Side-chain swaps in a minibinder against a Nostoc KIF-binding protein

The starting design is a 65-residue minibinder that lays its first strand and second helix against a mostly helical surface of KIF-binding protein from an unclassified Nostoc. The target sequence may be just one domain of that protein.

Target: MRTSYIEYATGMFLQSLEHCTEQAVNALDNIYLDPWTNCKWKTRLYKILVKTEEEVVKRLEDSKSNEENPQEVVKSLGDKLMKESRTYAYSTAFANPFTEAPYIKVQVETYYKLANILFLISTIDTENIINLGQ

Starting binder: MPSIEIFEDNYEDLQKVLKKRGLSLAEKTPKPGGIYKVVFPPETTLEDVLEVARDLIKKISNFNQ

Folding the sequences together gives this model.
Amino acid sequence: MRTSYIEYATGMFLQSLEHCTEQAVNALDNIYLDPWTNCKWKTRLYKILVKTEEEVVKRLEDSKSNEENPQEVVKSLGDKLMKESRTYAYSTAFANPFTEAPYIKVQVETYYKLANILFLISTIDTENIINLGQ
Amino acid sequence: MPSIEIFEDNYEDLQKVLKKRGLSLAEKTPKPGGIYKVVFPPETTLEDVLEVARDLIKKISNFNQ
Repeated sequence: MRTSYIEYATGMFLQSLEHCTEQAVNALDNIYLDPWTNCKWKTRLYKILVKTEEEVVKRLEDSKSNEENPQEVVKSLGDKLMKESRTYAYSTAFANPFTEAPYIKVQVETYYKLANILFLISTIDTENIINLGQ
Repeated sequence: MPSIEIFEDNYEDLQKVLKKRGLSLAEKTPKPGGIYKVVFPPETTLEDVLEVARDLIKKISNFNQ
């Protein structure tokens, strides 16, 4: 059976996104200041995760029709998520340390972890993946 | 020779994955931006590299307090 890089990259990313989602939601539940605040931050987290999933899947699919290098696409997506992580990390300096900063730090960690995962996927030797089906 | 690149923050987790699976690295080369390029010995199979990557991804995904 032959498996393309795009199929491997998408599969590994979606599996990791599922696990990161579980971990991030549990982290928010450990903060649990009140139901309203937790609901607000969970909603923000889910919006981030859905947007990220949609963008990664679409960009990898588009790489075929645009004749782009899918490894460079994954690298670019990882770089974007790393930038988001830094932006949110910077904003913690202006956040309430008891009611806001712990929640923002979960968002920072989520972006950071997903960026690390995409970077790793982007660097797996494509010659080995291409030769898997031969 | 198979290779991957990781951020330095993840190297300890990589070492744990390698020890668990009985695998070794041939080279570790620092790169700009807090990155290590790690090269596996030539006898390392693609399946081994992919399984290392999957295990490492799972460890990266875990949240610690």

The binder's first strand rests on target Phe119, Leu120, Thr123 and Ile124, and its first helix hydrogen-bonds to target Tyr112 and Asn116. Its second helix runs across target Tyr8, Met12, Ile117 and Leu120, ending in a tail near target Gln23 and Lys113. All structures and binding outcomes here are computed estimates, and none has been measured. Each candidate makes one swap in the baseline, meaning the best design so far, and is compared with it.

The first candidate swaps Lys58 to Phe in the binder's second helix, where the lysine only grazes target His19. Predicted binding is improved, and this becomes the baseline. Phe58 packs against His19, plausibly because a flat ring suits the imidazole better than a flexible, charged chain does. The gain comes even though binder Asn10 and Arg54 lose their hydrogen bonds to target Asn116 and Gln15.

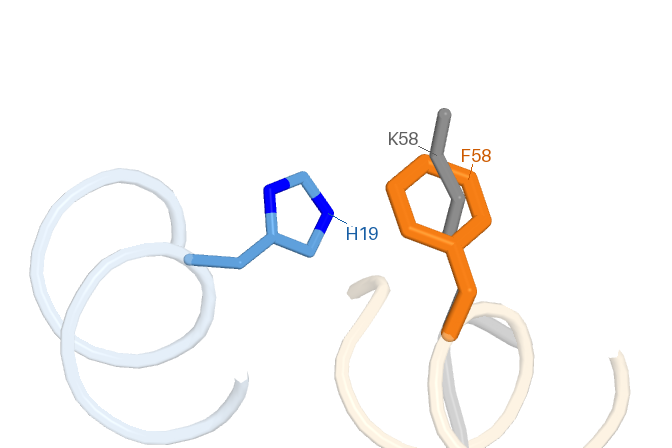
Lys58 to Phe beside target His19, with the old side chain gray, the new one orange and target residues blue. These views use one predicted model apiece and draw its polar contacts as dashes; the description keeps to bonds found in a majority of the models.

Next is Asn10 to Arg in the first helix, where the asparagine now just brushes target Asn116. Predicted binding is much weaker. The arginine finds no lasting partner on the target. Its length and charge may fit poorly here, though the contacts alone do not explain so large a drop.

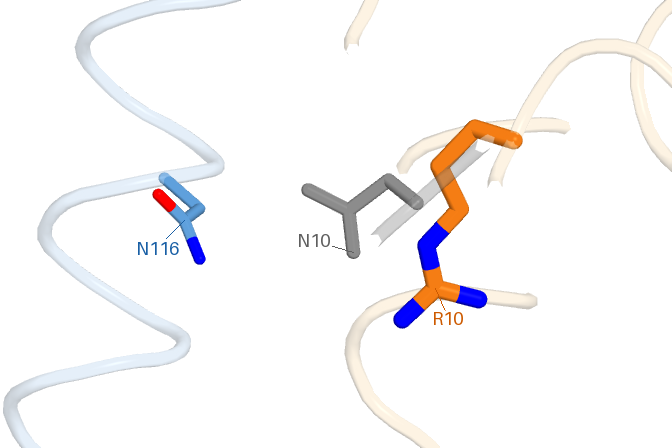
Asn10 to Arg, shown with target Asn116.

In the binder's tail, Phe63 to Leu replaces a ring that lies against target Gln23, Ala24, Glu109, Thr110 and Lys113, while its backbone hydrogen-bonds to Gln23. Predicted binding is reduced. Leu63 makes only a backbone hydrogen bond to Lys113, and binder Ile60 and Asn62 lose theirs to that residue. Leucine is probably too small to hold the tail in the same place.

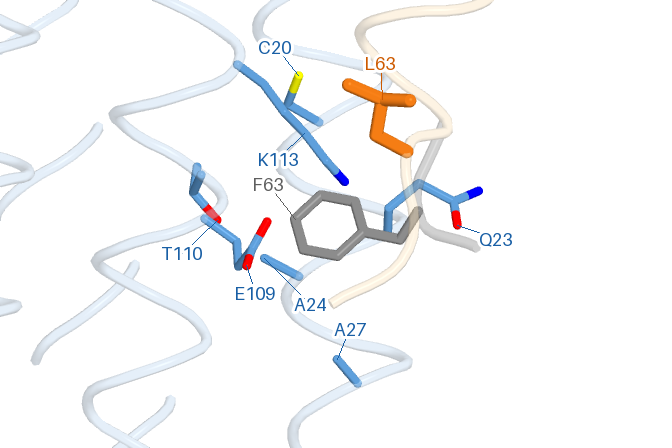
Phe63 to Leu among target Gln23, Ala24, Glu109, Thr110 and Lys113.

Leu50 to Ile alters a second-helix residue that packs against target Tyr8. This candidate has weaker predicted binding. Ile50 loses that packing and only skims target Ile124, Ile129 and Leu132. The two side chains are the same size, so shape is the likely cause: isoleucine branches closer to the backbone and reaches differently.

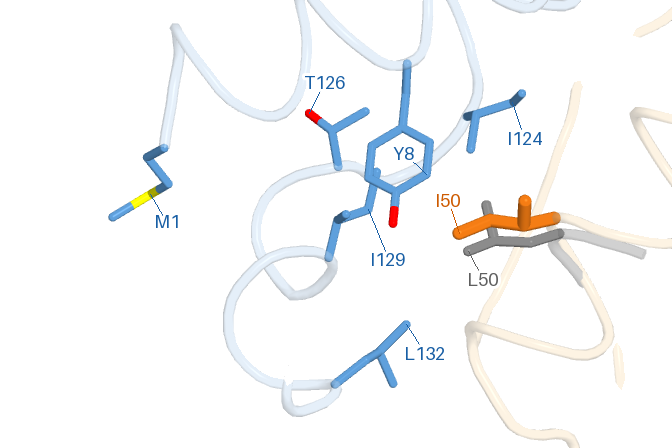
Leu50 to Ile with target Tyr8, Ile124, Ile129 and Leu132.

One position earlier, Val49 to Ile enlarges a binder residue that has no consistent contact with the target. Predicted binding is essentially unchanged, so the baseline keeps valine. Isoleucine makes no consistent contact either, which suggests the extra carbon has nothing to work with.

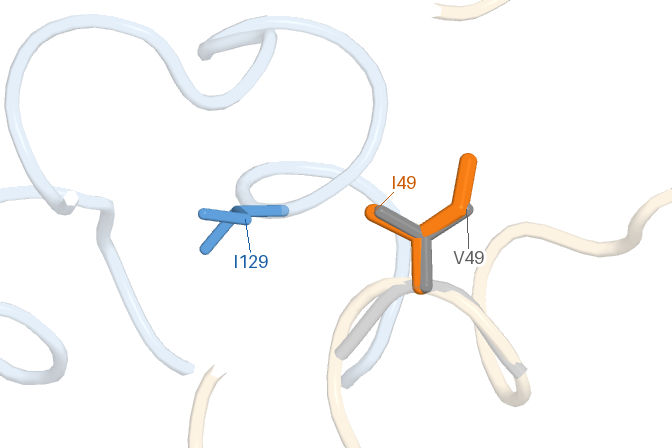
Val49 to Ile near target Ile129.

Phe58 to Val puts a small branched side chain where the binder's ring meets target His19. Predicted binding is reduced. Valine makes only glancing contact with the histidine, probably because it is too short to cover it.

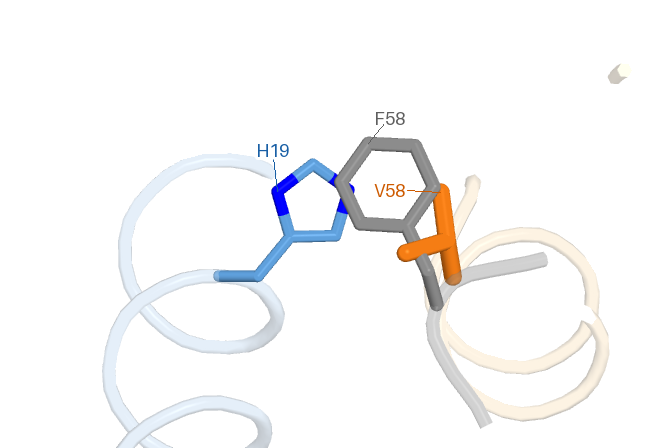
Phe58 to Val beside target His19.

Phe58 to Ser tries a small polar group against the same histidine. Predicted binding comes out weaker than the baseline's. A hydroxyl could in principle hydrogen-bond to His19, but this one hardly reaches it, and the lost packing likely accounts for the decline.

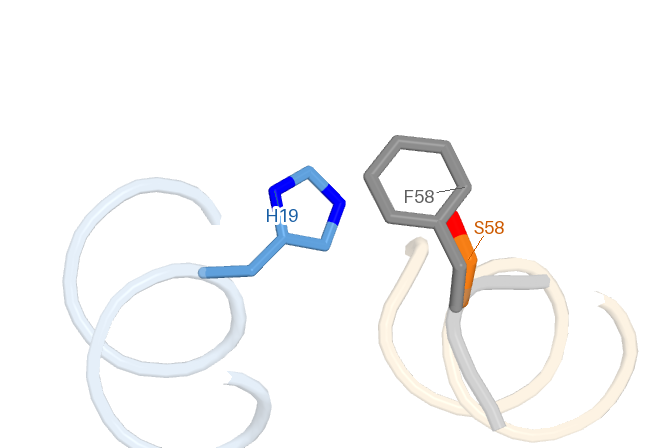
Phe58 to Ser beside target His19.

Phe58 to Leu offers target His19 a fairly large aliphatic side chain in place of the ring. Predicted binding is reduced, and Phe58 stays. Leucine does pack against His19, so contact alone is not enough. Taken with lysine, valine and serine, this suggests that the broad aromatic face is what helps.

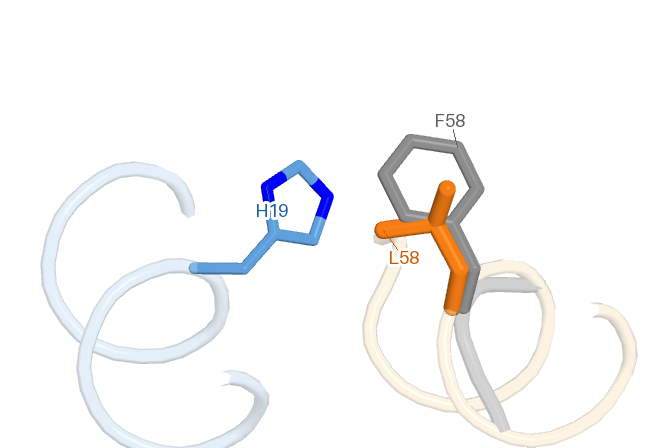
Phe58 to Leu beside target His19.

On the binder's first strand, Ile4 to Asn changes a residue that sits against target Leu120. Predicted binding is sharply reduced. Asn4 keeps only faint contact with target Leu120, Thr123 and Ile124. An amide is costly to strip of water, and this largely greasy patch probably offers little in return.

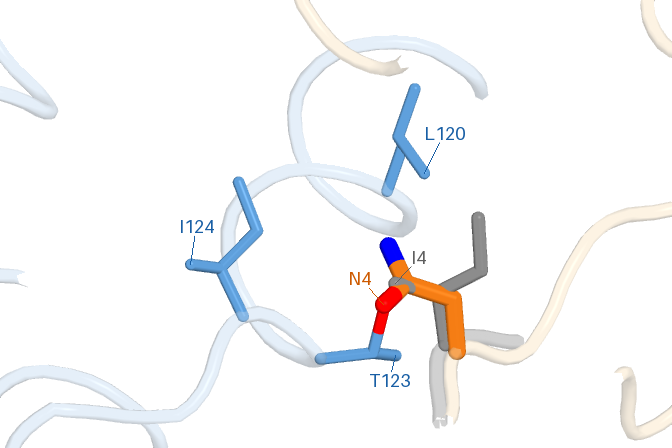
Ile4 to Asn with target Leu120, Thr123 and Ile124.

Leu56 to Ala shortens a second-helix residue that also leans on target Leu120. Predicted binding is far weaker. Ala56 has no stable target contact, and the binder shifts, bringing its Leu50 and Ala53 onto Leu120. Binder Ile57 comes off target Met12 and Ile121, and Ile60 loses its backbone hydrogen bond to Lys113. Leucine's bulk seems to help set how the whole helix sits.

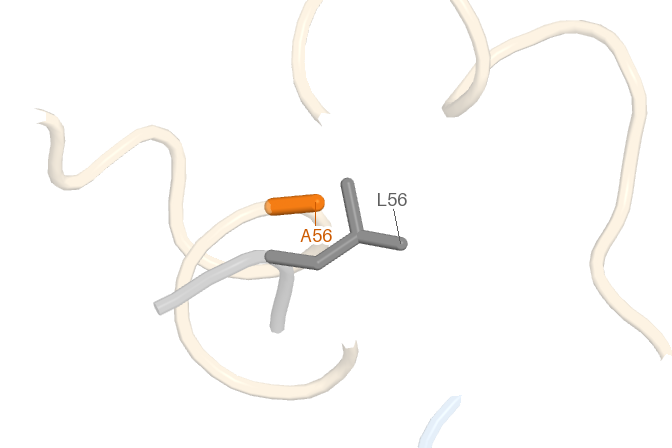
Leu56 to Ala, with the old binder laid onto the new pose and no target residue close enough to draw.

Ile60 to Val trims a carbon from a binder residue that packs against target Lys113 and Ile117 and hydrogen-bonds to Lys113 through its backbone. Predicted binding is greatly reduced. The model no longer places the binder reliably, so there are no new contacts to interpret. A snug fit that needs the full isoleucine is a reasonable guess.

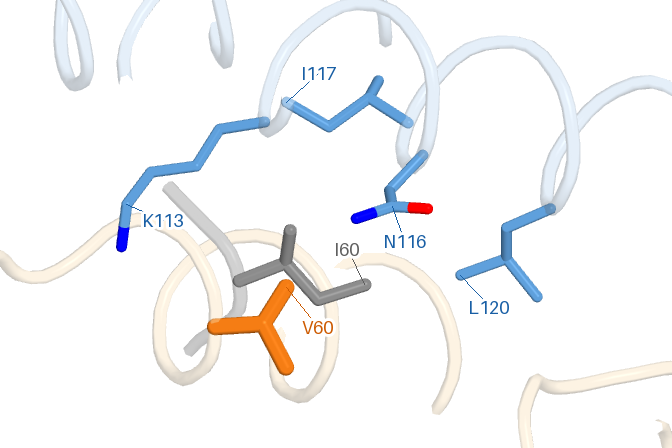
Ile60 to Val with target Lys113, Asn116, Ile117 and Leu120.

Back in the first helix, Asp9 to Glu lengthens an acid that hydrogen-bonds to target Tyr112. Predicted binding is stronger, and the baseline now carries both Glu9 and Phe58. Glutamate keeps the hydrogen bond and also packs against the tyrosine, probably thanks to its extra methylene. Elsewhere, binder Ser3 gains a backbone-to-backbone hydrogen bond with target Asp125, Asn10 regains its bond to Asn116, and Leu46 settles on Thr126. The benefit may therefore be partly a better overall seating.

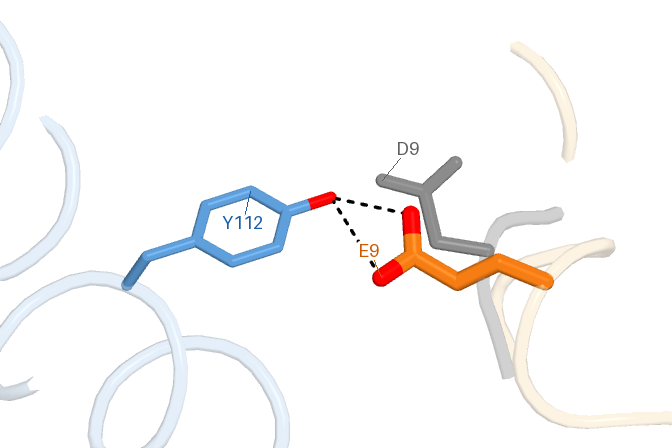
Asp9 to Glu beside target Tyr112.

Glu5 to Lys reverses a charge on the first strand, where the binder residue lies against target Phe119 and Thr123 and its backbone hydrogen-bonds to Thr123. Predicted binding is about the same, and Glu5 is kept. Lysine reproduces these contacts, which apparently depend on the backbone and the side chain's carbon stem more than on its charged tip.

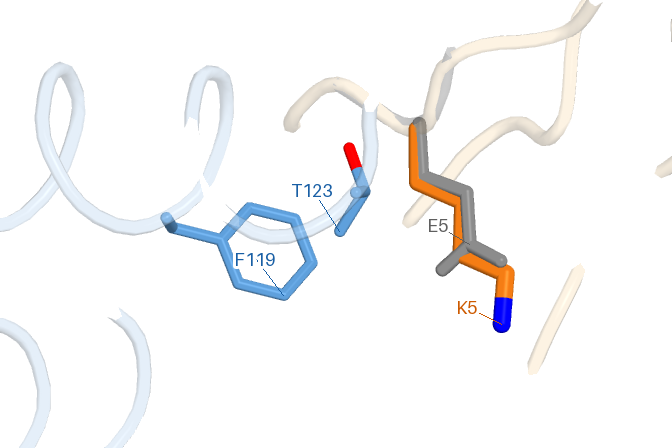
Glu5 to Lys with target Phe119 and Thr123.

At the end of the second helix, Ser61 to Asn enlarges a residue tucked against target His19. The result is much weaker predicted binding. Asn61 still touches His19, adds packing on target Cys20 and hydrogen-bonds to the backbone of target Ser16. However, binder Val49 leaves target Thr126, and binder Leu50 and Phe63 lose their backbone hydrogen bonds to Tyr8 and Gln23. The larger side chain may nudge the helix, buying local contacts at the expense of others.

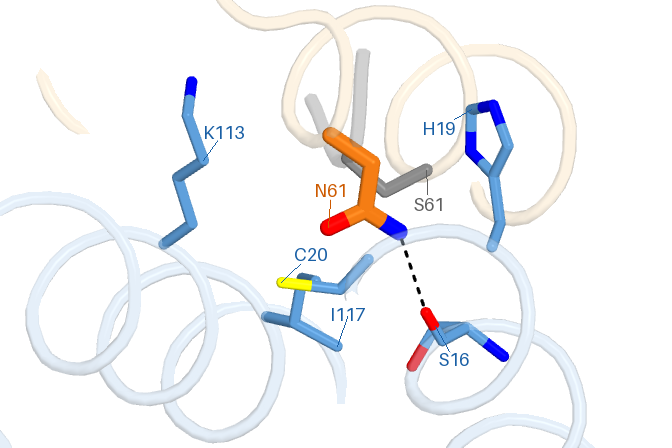
Ser61 to Asn with target Ser16, His19 and Cys20.

Glu5 to Gln removes the charge from the strand residue lying on target Phe119 and Thr123. Predicted binding is effectively unchanged, so the baseline stands. Glutamine keeps the packing and the backbone hydrogen bond. With negative, positive and neutral versions all faring alike, charge seems unimportant here.

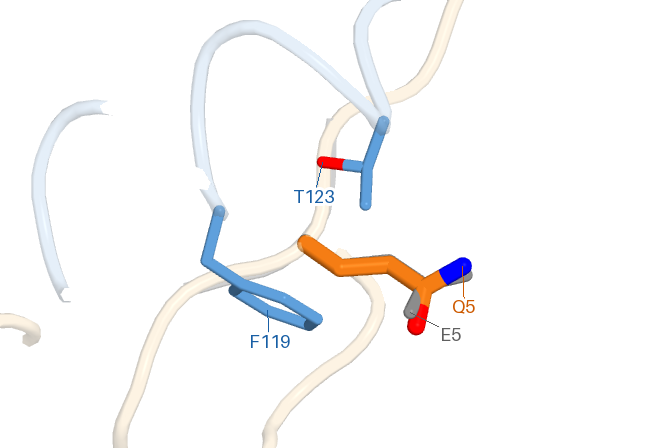
Glu5 to Gln with target Phe119 and Thr123.

Arg54 to Val changes a second-helix residue that, in the current baseline, packs on target Met12 and hydrogen-bonds to target Gln15. Predicted binding is substantially reduced. Valine still touches Met12 but cannot make the hydrogen bond, and binder Val49 slips off target Thr126. That bond may not be the whole story, since Lys58 to Phe improved predicted binding while losing it. Valine's short reach and poorer fit to helices could also contribute.

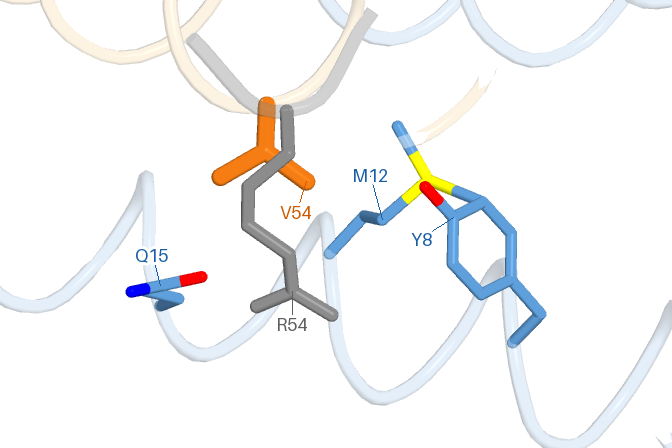
Arg54 to Val with target Tyr8, Met12 and Gln15.

Leu56 to Glu puts an acid where the binder's leucine meets target Leu120. Predicted binding is far weaker, and no dependable bound arrangement emerges. Burying a carboxylate against a leucine is probably too costly. Together with the alanine result, this suggests the position needs both bulk and hydrophobicity.

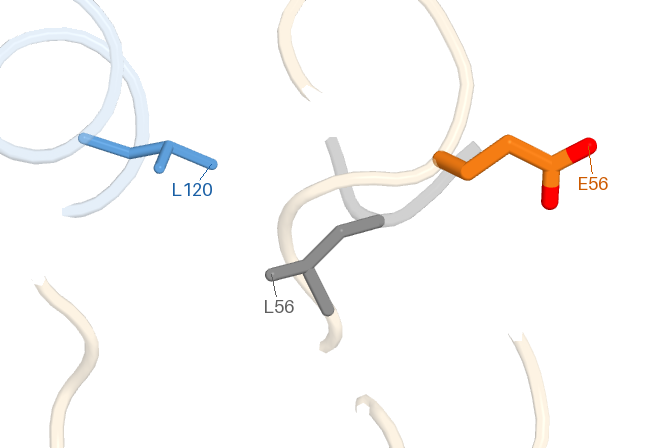
Leu56 to Glu near target Leu120, with the variant laid onto the earlier design's pose.

The best design overall combines Lys58 to Phe and Asp9 to Glu. Its predicted binding is much stronger than the starting design's, and its interface is modelled with confidence.

Final binder: MPSIEIFEENYEDLQKVLKKRGLSLAEKTPKPGGIYKVVFPPETTLEDVLEVARDLIFKISNFNQ

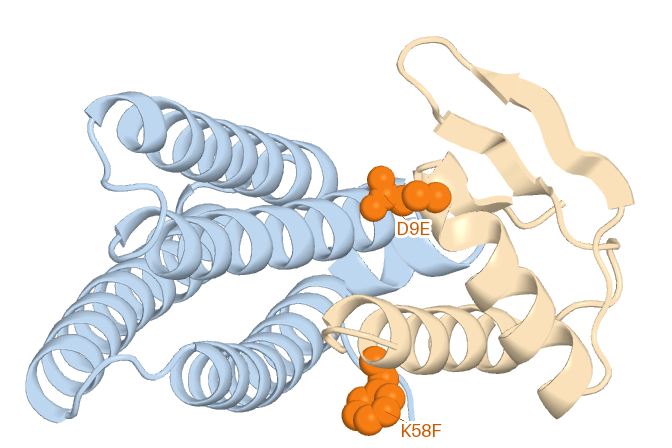
The final complex, with the target pale blue, the binder pale orange and the side chains that differ from the start as orange spheres.

For this target, the predictions favor a closely fitted hydrophobic center. Binder Ile4 and Leu56 cover target Leu120, Ile60 meets Lys113 and Ile117, and Leu50 rests on Tyr8. Binder Ile57 also packs broadly there, though it was never varied. Around that center, the predictions favor aromatic rings at binder position 58, against His19, and at position 63, between Gln23 and Thr110. They also prefer glutamate at 9 to reach Tyr112, asparagine at 10 facing Asn116, arginine at 54 across Met12 and Gln15, and a small serine at 61.

Binder position 5 tolerates long polar side chains of any charge, and 49 accepts valine or isoleucine. The changes to avoid, on these predictions, are polar or charged groups against target Leu120, smaller or differently branched side chains in the center, non-aromatic replacements at 58 and 63, valine at 54, and the bulkier swaps tried at 10 and 61.